A proline marks the turn from a loop into a helix on this DUF7344 domain-containing protein from Natrialbaceae, in a site that mixes polar, charged and hydrophobic side chains. The binder is an antibody Fv, numbered sequentially along each chain.

Target: MSDATGELDTVLELCRVEHRRIVLAILLKDRRALTLNDLTKEIVRHNHRMSITDVPSETVSRIHLSVVHQHVPKLADAKVITYDRERQLVEPTDRLDGLESSLSTIIGLDSDLDILDTG

Starting Fv: VH: QVQLQQSGAEVKKPGESLKISCKGSGYDFTKYWTGWVRQMPGKGLEWMGIIDPEKSDIRYSPSFQGQVTISADKSISTAYMQWSSLKASDTAMYYCARQPAVEDEDGTVLFPSDKTIWGQGTMVTVSS VL: DIQMTQSPSTLSASVGDRVTITCRASQSVSFLFAWYQQKPGKAPKLLIYQFGRLQSGVPSRFSGSESGTEFTLTISSLQPDDFATYYCQQLYSTPLTFGQGTKLEIK

A model of the two together, with the target as the first chain:
Amino acid sequence: MSDATGELDTVLELCRVEHRRIVLAILLKDRRALTLNDLTKEIVRHNHRMSITDVPSETVSRIHLSVVHQHVPKLADAKVITYDRERQLVEPTDRLDGLESSLSTIIGLDSDLDILDTG
Amino acid sequence: QVQLQQSGAEVKKPGESLKISCKGSGYDFTKYWTGWVRQMPGKGLEWMGIIDPEKSDIRYSPSFQGQVTISADKSISTAYMQWSSLKASDTAMYYCARQPAVEDEDGTVLFPSDKTIWGQGTMVTVSS
Amino acid sequence: DIQMTQSPSTLSASVGDRVTITCRASQSVSFLFAWYQQKPGKAPKLLIYQFGRLQSGVPSRFSGSESGTEFTLTISSLQPDDFATYYCQQLYSTPLTFGQGTKLEIK
Repeated sequence: MSDATGELDTVLELCRVEHRRIVLAILLKDRRALTLNDLTKEIVRHNHRMSITDVPSETVSRIHLSVVHQHVPKLADAKVITYDRERQLVEPTDRLDGLESSLSTIIGLDSDLDILDTG
Repeated sequence: QVQLQQSGAEVKKPGESLKISCKGSGYDFTKYWTGWVRQMPGKGLEWMGIIDPEKSDIRYSPSFQGQVTISADKSISTAYMQWSSLKASDTAMYYCARQPAVEDEDGTVLFPSDKTIWGQGTMVTVSS
Repeated sequence: DIQMTQSPSTLSASVGDRVTITCRASQSVSFLFAWYQQKPGKAPKLLIYQFGRLQSGVPSRFSGSESGTEFTLTISSLQPDDFATYYCQQLYSTPLTFGQGTKLEIK
């Protein structure tokens, strides 16, 4: 078994869920520490196309809950981010950089992701 | 009209029991959590606990755990707070509040505020 | 438990003043906070919530902001109706703790 096979399985698992693809896209784009609020705002912007204060409070809260309890843990377990729980701060790792080509290829297959739009 | 109506003021002696009520109207009671807040005379607001009447999920502040009982009767859209033995230090205004909630499969709950409504308060006086 | 530390405890101001009240959480509460106004003998009234949203019917002179674990309530031009006690609350995890309150008094 080569490292490339394990890498592919990781990339496919991380990209399985739309909101997680949005999180990966913004991390690859910005390459800096982001707060959980930043991640939530980007998912809301992508899916609702309006200011976060114009989206129903319950909807924003549900998206935030999935970021905190599903997406960040999955990304941290794959070691593509580190997560400071006290500051609610997510930081990309060197492993995320190493997976960029594969992640960008898969994320790019989703024509609905306008985070990566250059238009 | 969405509102919470609380039971009337109470004057009690130490050691007596008491059950106060908070009736929700104008909304589906089972779709919101109902919380309780104490305000002692001249003091700030203290969060006591909250109930999801649909699942009977009750969360207490550690300061009030074992001190009071929170319950609900969803058939009459009413939440309750109950003391088995009142103390003079229980003298306070007690508010109920409707609280929207978002819950995941793991039981983690977040509380957005956009639909929070307060009851008018129940004054409880406990004196010899 | 998340502690909410509110300051100042008392603030004296005149009509027309700009006032700022600060609340600091002991850890991040994300965007899940609220500001309340309370007048004597009345239930608290929601002013500001989630990301600084203004509750319907609240005058636009009220605004809220957040930076890290600090939350501010600002009244841009104080009116006579604004003399009251103000509370912050975190809504991120139970117990849903309040700040200690700020009494805003006429100077």

Every structure and outcome here is a model's prediction, not a laboratory measurement. Each round is compared with the parent, the best design so far. The starting Fv has no reliably modelled pose.

## Round 1: light-chain F31E

With F31E in CDR-L1, predicted affinity is lower, and the change is dropped. An aromatic ring gives way to a negative charge, but neither design docks convincingly, so contacts cannot explain the result.

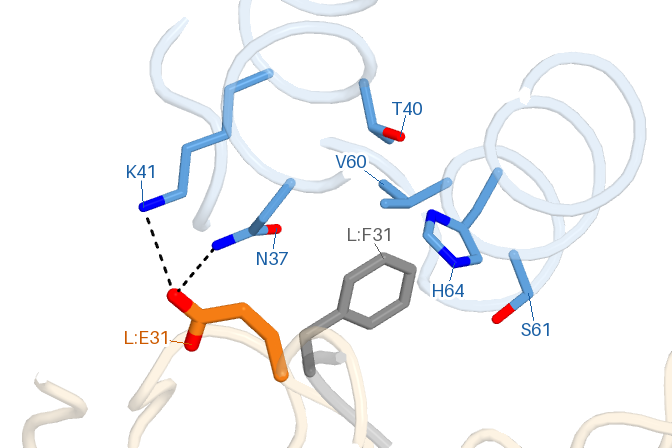
Light-chain F31E near target N37, V60, S61 and H64, with the old side chain gray, the new one orange and the target blue. Only one of the repeated predictions is pictured each time, with dashes for its possible hydrogen bonds; the text goes by what most predictions agree on, which may be fewer bonds.

## Round 2: light-chain R53F

R53F in CDR-L2 is predicted to be beneficial and gives a new parent. A credible pose appears, with the phenylalanine against target I52 and T53. The ring may help by covering their nonpolar surfaces, though there is no earlier pose for comparison.

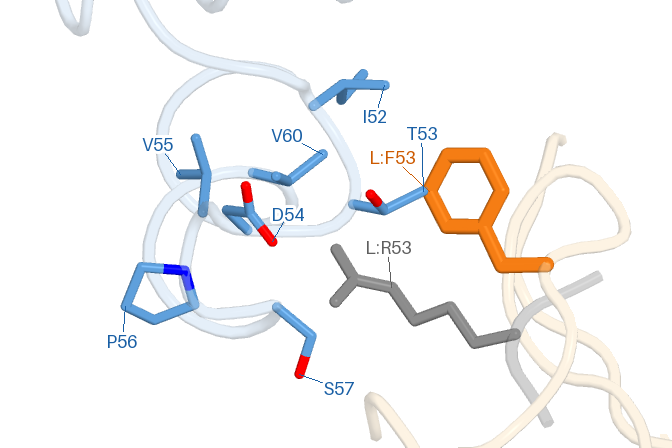
Light-chain R53F beside the target stretch from I52 to S57.

## Round 3: light-chain F31H

F31H ranks far lower and is discarded. In the parent, this CDR-L1 phenylalanine rests on target V60, S61 and H64; with histidine, the pose becomes uncertain. Both glutamate and histidine fare worse here, suggesting that this helical patch prefers a large hydrophobic group.

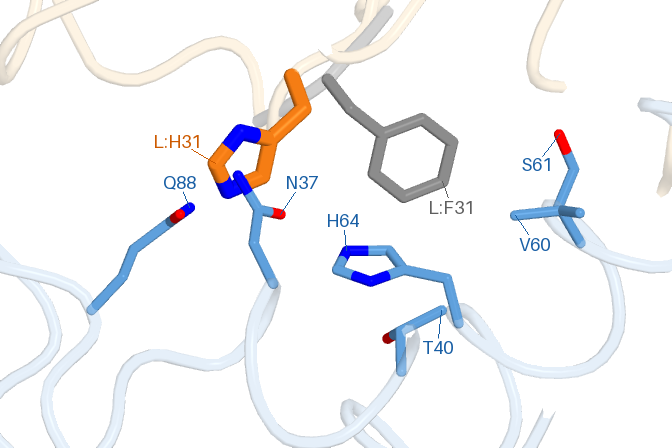
Light-chain F31H overlaid on the parent's pose, near target V60, S61 and H64.

## Round 4: heavy-chain G107H, light-chain Q27L

Together, heavy-chain G107H and light-chain Q27L are predicted to boost binding, and both are kept. Neither old residue holds a stable contact. In CDR-H3, the new histidine lies against target H69 and hydrogen-bonds to it, while the CDR-L1 leucine only grazes target E86.

The heavy-chain loop also rearranges its contacts: D104 loses its hydrogen bond to H69, T108 leaves L65 and H69, V109 reaches H64 and L65, and F111 meets S57. The histidine looks the likelier contributor, but neither change is tested alone.

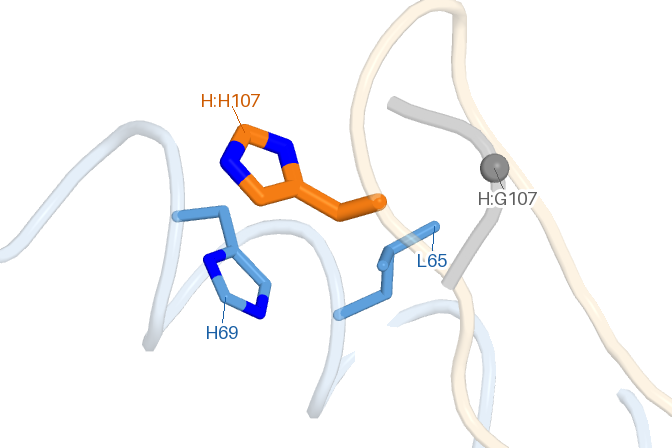
Heavy-chain G107H with target L65 and H69.

## Round 5: light-chain S30Q

S30Q in CDR-L1 is predicted to be neutral, so the parent stays. Serine hydrogen-bonds to target N37, whereas the longer glutamine touches and bonds to H64 and Q88. Light-chain S28 also gains a bond to Q88, and light-chain F31 shifts from S61 to N37. Meanwhile heavy-chain V109 loses H64 and light-chain F53 loses V55, so gains and losses may cancel.

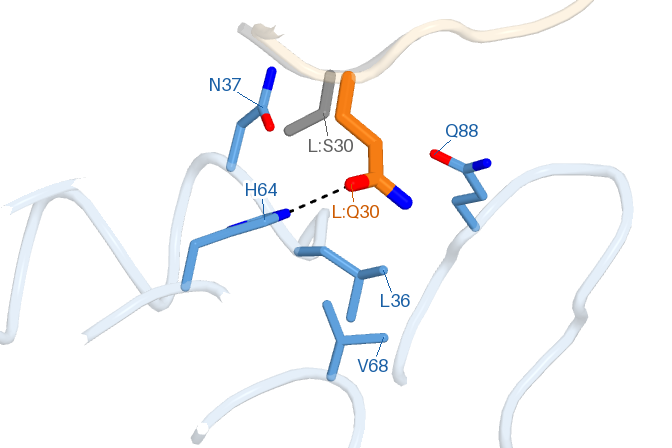
Light-chain S30Q among target N37, H64 and Q88.

## Round 6: light-chain F53R

Restoring arginine with F53R ranks higher, and the change is carried forward. Phenylalanine covers target I52, T53, V55 and S57. Arginine still lies along T53 and S57 but also hydrogen-bonds to the backbone of I52, T53 and V55, as suits a donor facing carbonyl oxygens. Within the light chain, S28 gains a bond to target Q88 and Q50 to the S57 backbone, while F51 loses V60.

Round 2 favors the opposite swap. The preference apparently depends on context, since the parent now carries the round 4 changes.

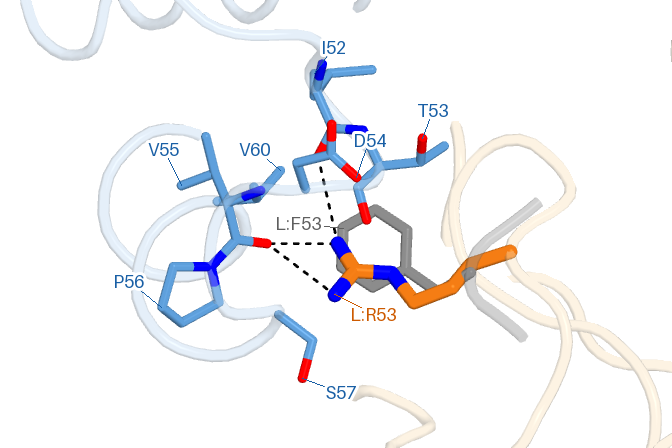
Light-chain F53R with target I52, T53, V55 and S57.

## Round 7: heavy-chain D104I, light-chain L32Q and Y49Q

Combining heavy-chain D104I with light-chain L32Q and Y49Q is predicted to be strongly deleterious, and none is kept. In the parent, CDR-H3 D104 sits against target L65, CDR-L1 L32 brushes H64, and framework Y49 brushes S57. The variant has no dependable pose, and the blame cannot be divided among the changes.

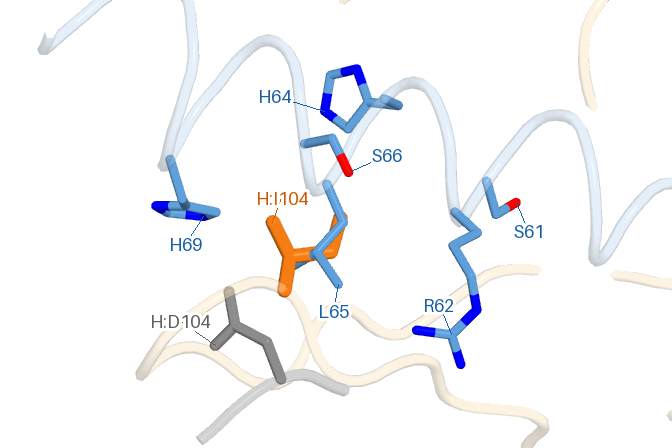
Heavy-chain D104I overlaid on the parent's pose, near target L65 and H69.

## Round 8: light-chain S30G

Predicted affinity is higher with S30G, which joins the parent. The serine's hydrogen bond to target N37 disappears, as does one from light-chain S28 to Q88, and glycine merely skims N37 and Q88. These losses do not explain a gain; perhaps glycine lets CDR-L1 adopt a more comfortable backbone shape.

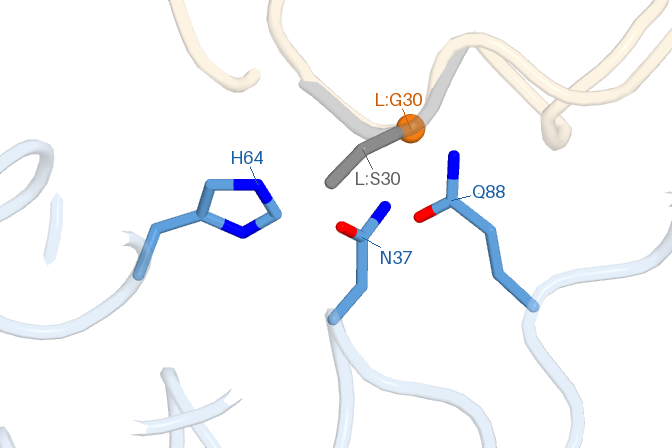
Light-chain S30G with target N37, H64 and Q88.

## Round 9: heavy-chain S113R

S113R in CDR-H3 is predicted to diminish binding sharply and is rejected. Serine only just reaches target S57, and with arginine the model cannot place the Fv reliably. Although target E58 offers an opposite charge nearby, there may be no room for so long a side chain.

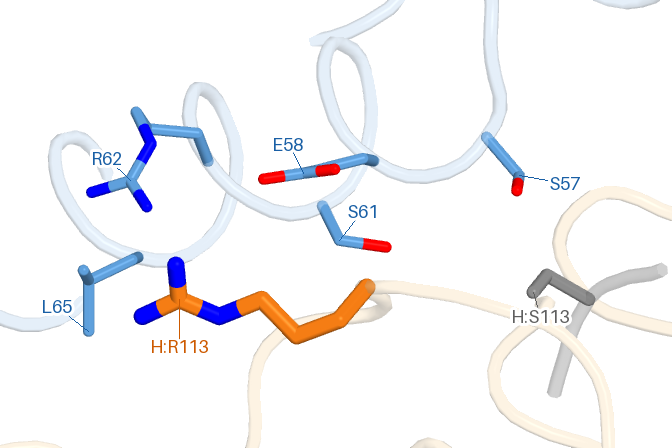
Heavy-chain S113R overlaid on the parent's pose, near target S57 and E58.

## Round 10: heavy-chain F111Y, light-chain L32Q and Y49G

The design with heavy-chain F111Y and light-chain L32Q and Y49G ranks higher and becomes the parent. The CDR-H3 tyrosine covers target S57, E58 and S61, just as phenylalanine does. The light-chain changes give up faint contacts with H64 and S57.

Elsewhere, heavy-chain K115 forms a salt bridge with target E58, light-chain Q50 gains a bond to S57, and light-chain F51 regains V60. Heavy-chain V109 loses H64, light-chain F31 loses V60, and light-chain R53 releases the I52 backbone. Removing bulk may let neighbours settle, but no single change can take the credit. L32Q, also present in round 7, is evidently tolerable in this company.

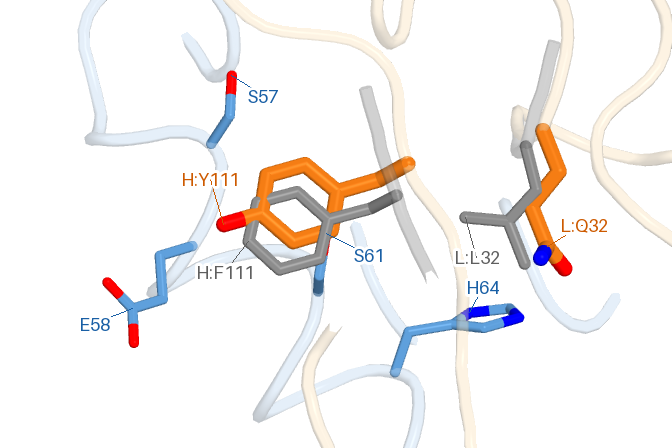
Heavy-chain F111Y and light-chain L32Q with target S57, E58, S61 and H64.

## Round 11: light-chain G30F and R53G

Pairing G30F with R53G leaves predicted affinity much lower, and the parent stands. Where glycine skims the surface, phenylalanine presses on target L36, N37 and Q88, but light-chain S28 loses its packing with R87 and Q88, and light-chain Y92 with Q88. At position 53, glycine forfeits arginine's bonds to the T53 and V55 backbone and retains only a slight touch on T53. Crowding in CDR-L1, lost anchoring in CDR-L2, or both could be responsible.

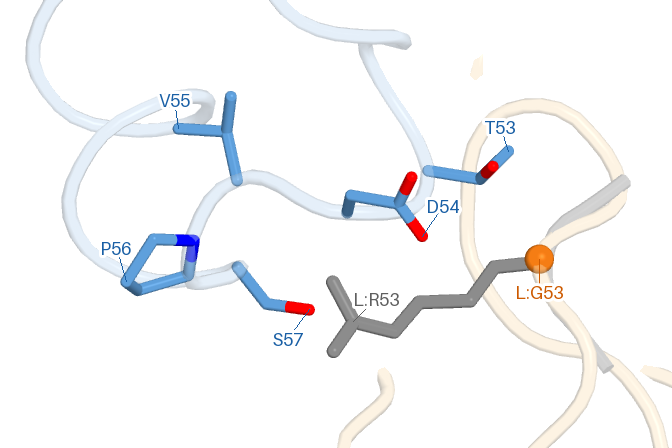
Light-chain R53G beside target T53, V55 and S57.

## Round 12: heavy-chain Y111R

Y111R ranks far below the parent and is set aside. Tyrosine lies across target S57, E58 and S61, while arginine yields no trustworthy pose. Since phenylalanine makes the same contacts as tyrosine, a flat ring probably matters more here than a charge complementary to E58.

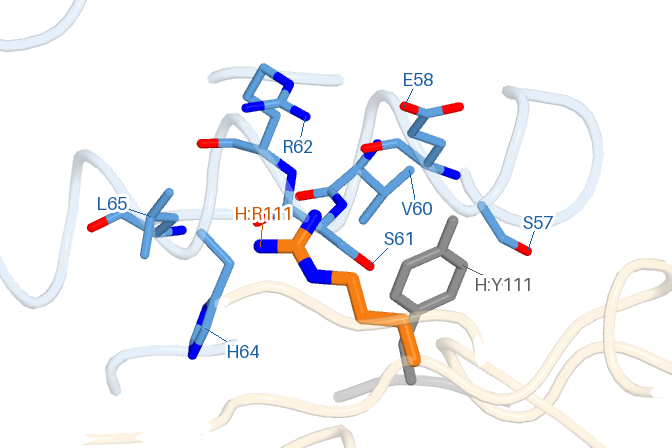
Heavy-chain Y111R overlaid on the parent's pose, near target S57, E58 and S61.

## Round 13: light-chain Q50T

Q50T in CDR-L2 is predicted to be deleterious and is not adopted. Glutamine hydrogen-bonds to target S57, its backbone and S61, while nestling against S57 and V60. Threonine keeps only a bond to S57, presumably because it is too short to span the helical turn.

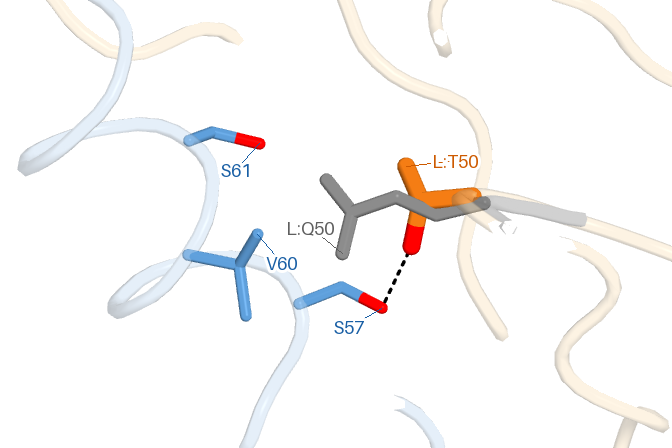
Light-chain Q50T with target S57, V60 and S61.

## Round 14: light-chain S28P

S28P in CDR-L1 ranks about level with the parent, which is retained. Proline preserves the contact with target R87 and the backbone hydrogen bond to Q88. It loses packing against Q88, while light-chain L27 settles onto E86. The serine hydroxyl therefore seems dispensable.

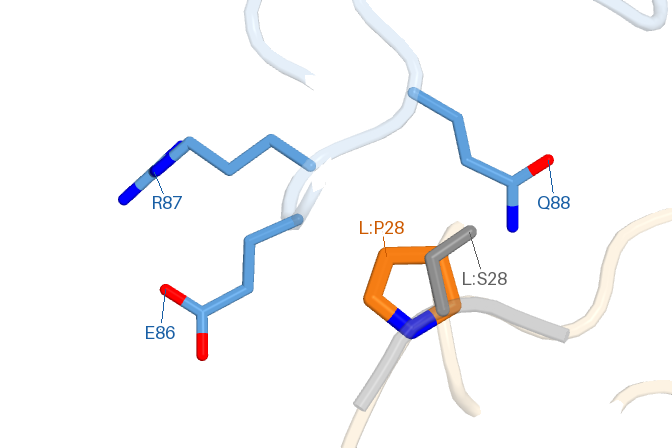
Light-chain S28P with target E86, R87 and Q88.

## Round 15: light-chain Q50K

Q50K is predicted to diminish binding greatly and is discarded. Glutamine's network with target S57, V60 and S61 gives way to an uncertain pose. Lysine has the reach that threonine lacks, but it carries a charge and cannot accept hydrogen bonds. The position appears to need both length and a neutral polar tip.

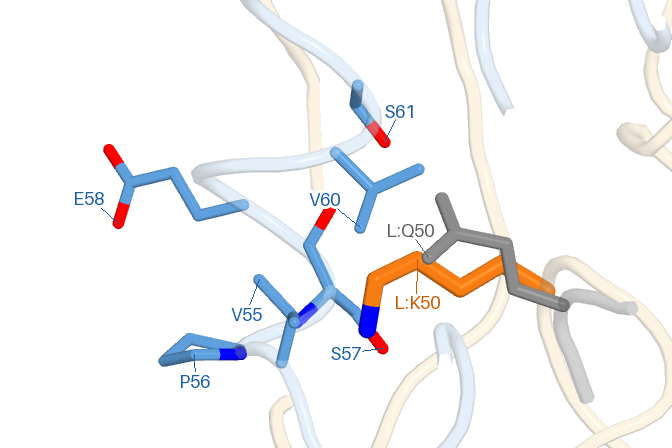
Light-chain Q50K overlaid on the parent's pose, near target S57, V60 and S61.

## What this target wants

The best design comes from round 10: VH: QVQLQQSGAEVKKPGESLKISCKGSGYDFTKYWTGWVRQMPGKGLEWMGIIDPEKSDIRYSPSFQGQVTISADKSISTAYMQWSSLKASDTAMYYCARQPAVEDEDHTVLYPSDKTIWGQGTMVTVSS VL: DIQMTQSPSTLSASVGDRVTITCRASLSVGFQFAWYQQKPGKAPKLLIGQFGRLQSGVPSRFSGSESGTEFTLTISSLQPDDFATYYCQQLYSTPLTFGQGTKLEIK

It carries heavy-chain G107H and F111Y and light-chain Q27L, S30G, L32Q and Y49G. It ranks far above the start and has a confidently predicted interface.

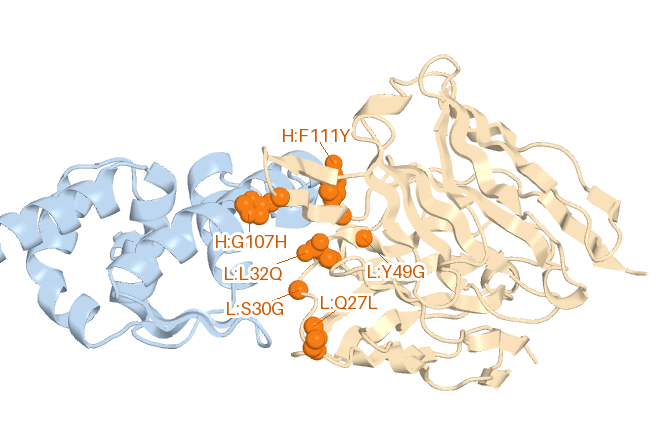
The whole final complex, with the target pale blue, the binder pale orange and side chains that differ from the start as orange spheres.

The predictions favor covering the target helix that begins at S57 with both chains. On the heavy chain, that means an aromatic ring at 111 over S57, E58 and S61, with K115 pairing with E58. V102, D104 and V109 gather around target L65, the E103 backbone bonds to R62, and H107 meets H69, although these positions are not tested singly.

On the light chain, they favor phenylalanine at 31 against target N37, S61 and H64, glutamine at 50 bridging S57 and S61, and, in this context, arginine at 53 bonding to the backbone of T53 and V55. F51 covers target N37, K41, I52 and V60, while S28 and Y92 meet Q88. Glycine does best at 30, and 28 accepts serine or proline.

They disfavor polar replacements for light-chain F31, a shorter or positively charged residue at light-chain 50, and arginine at heavy-chain 111 or 113. Introducing a ring at light-chain 30 while stripping the side chain from 53 also fares poorly.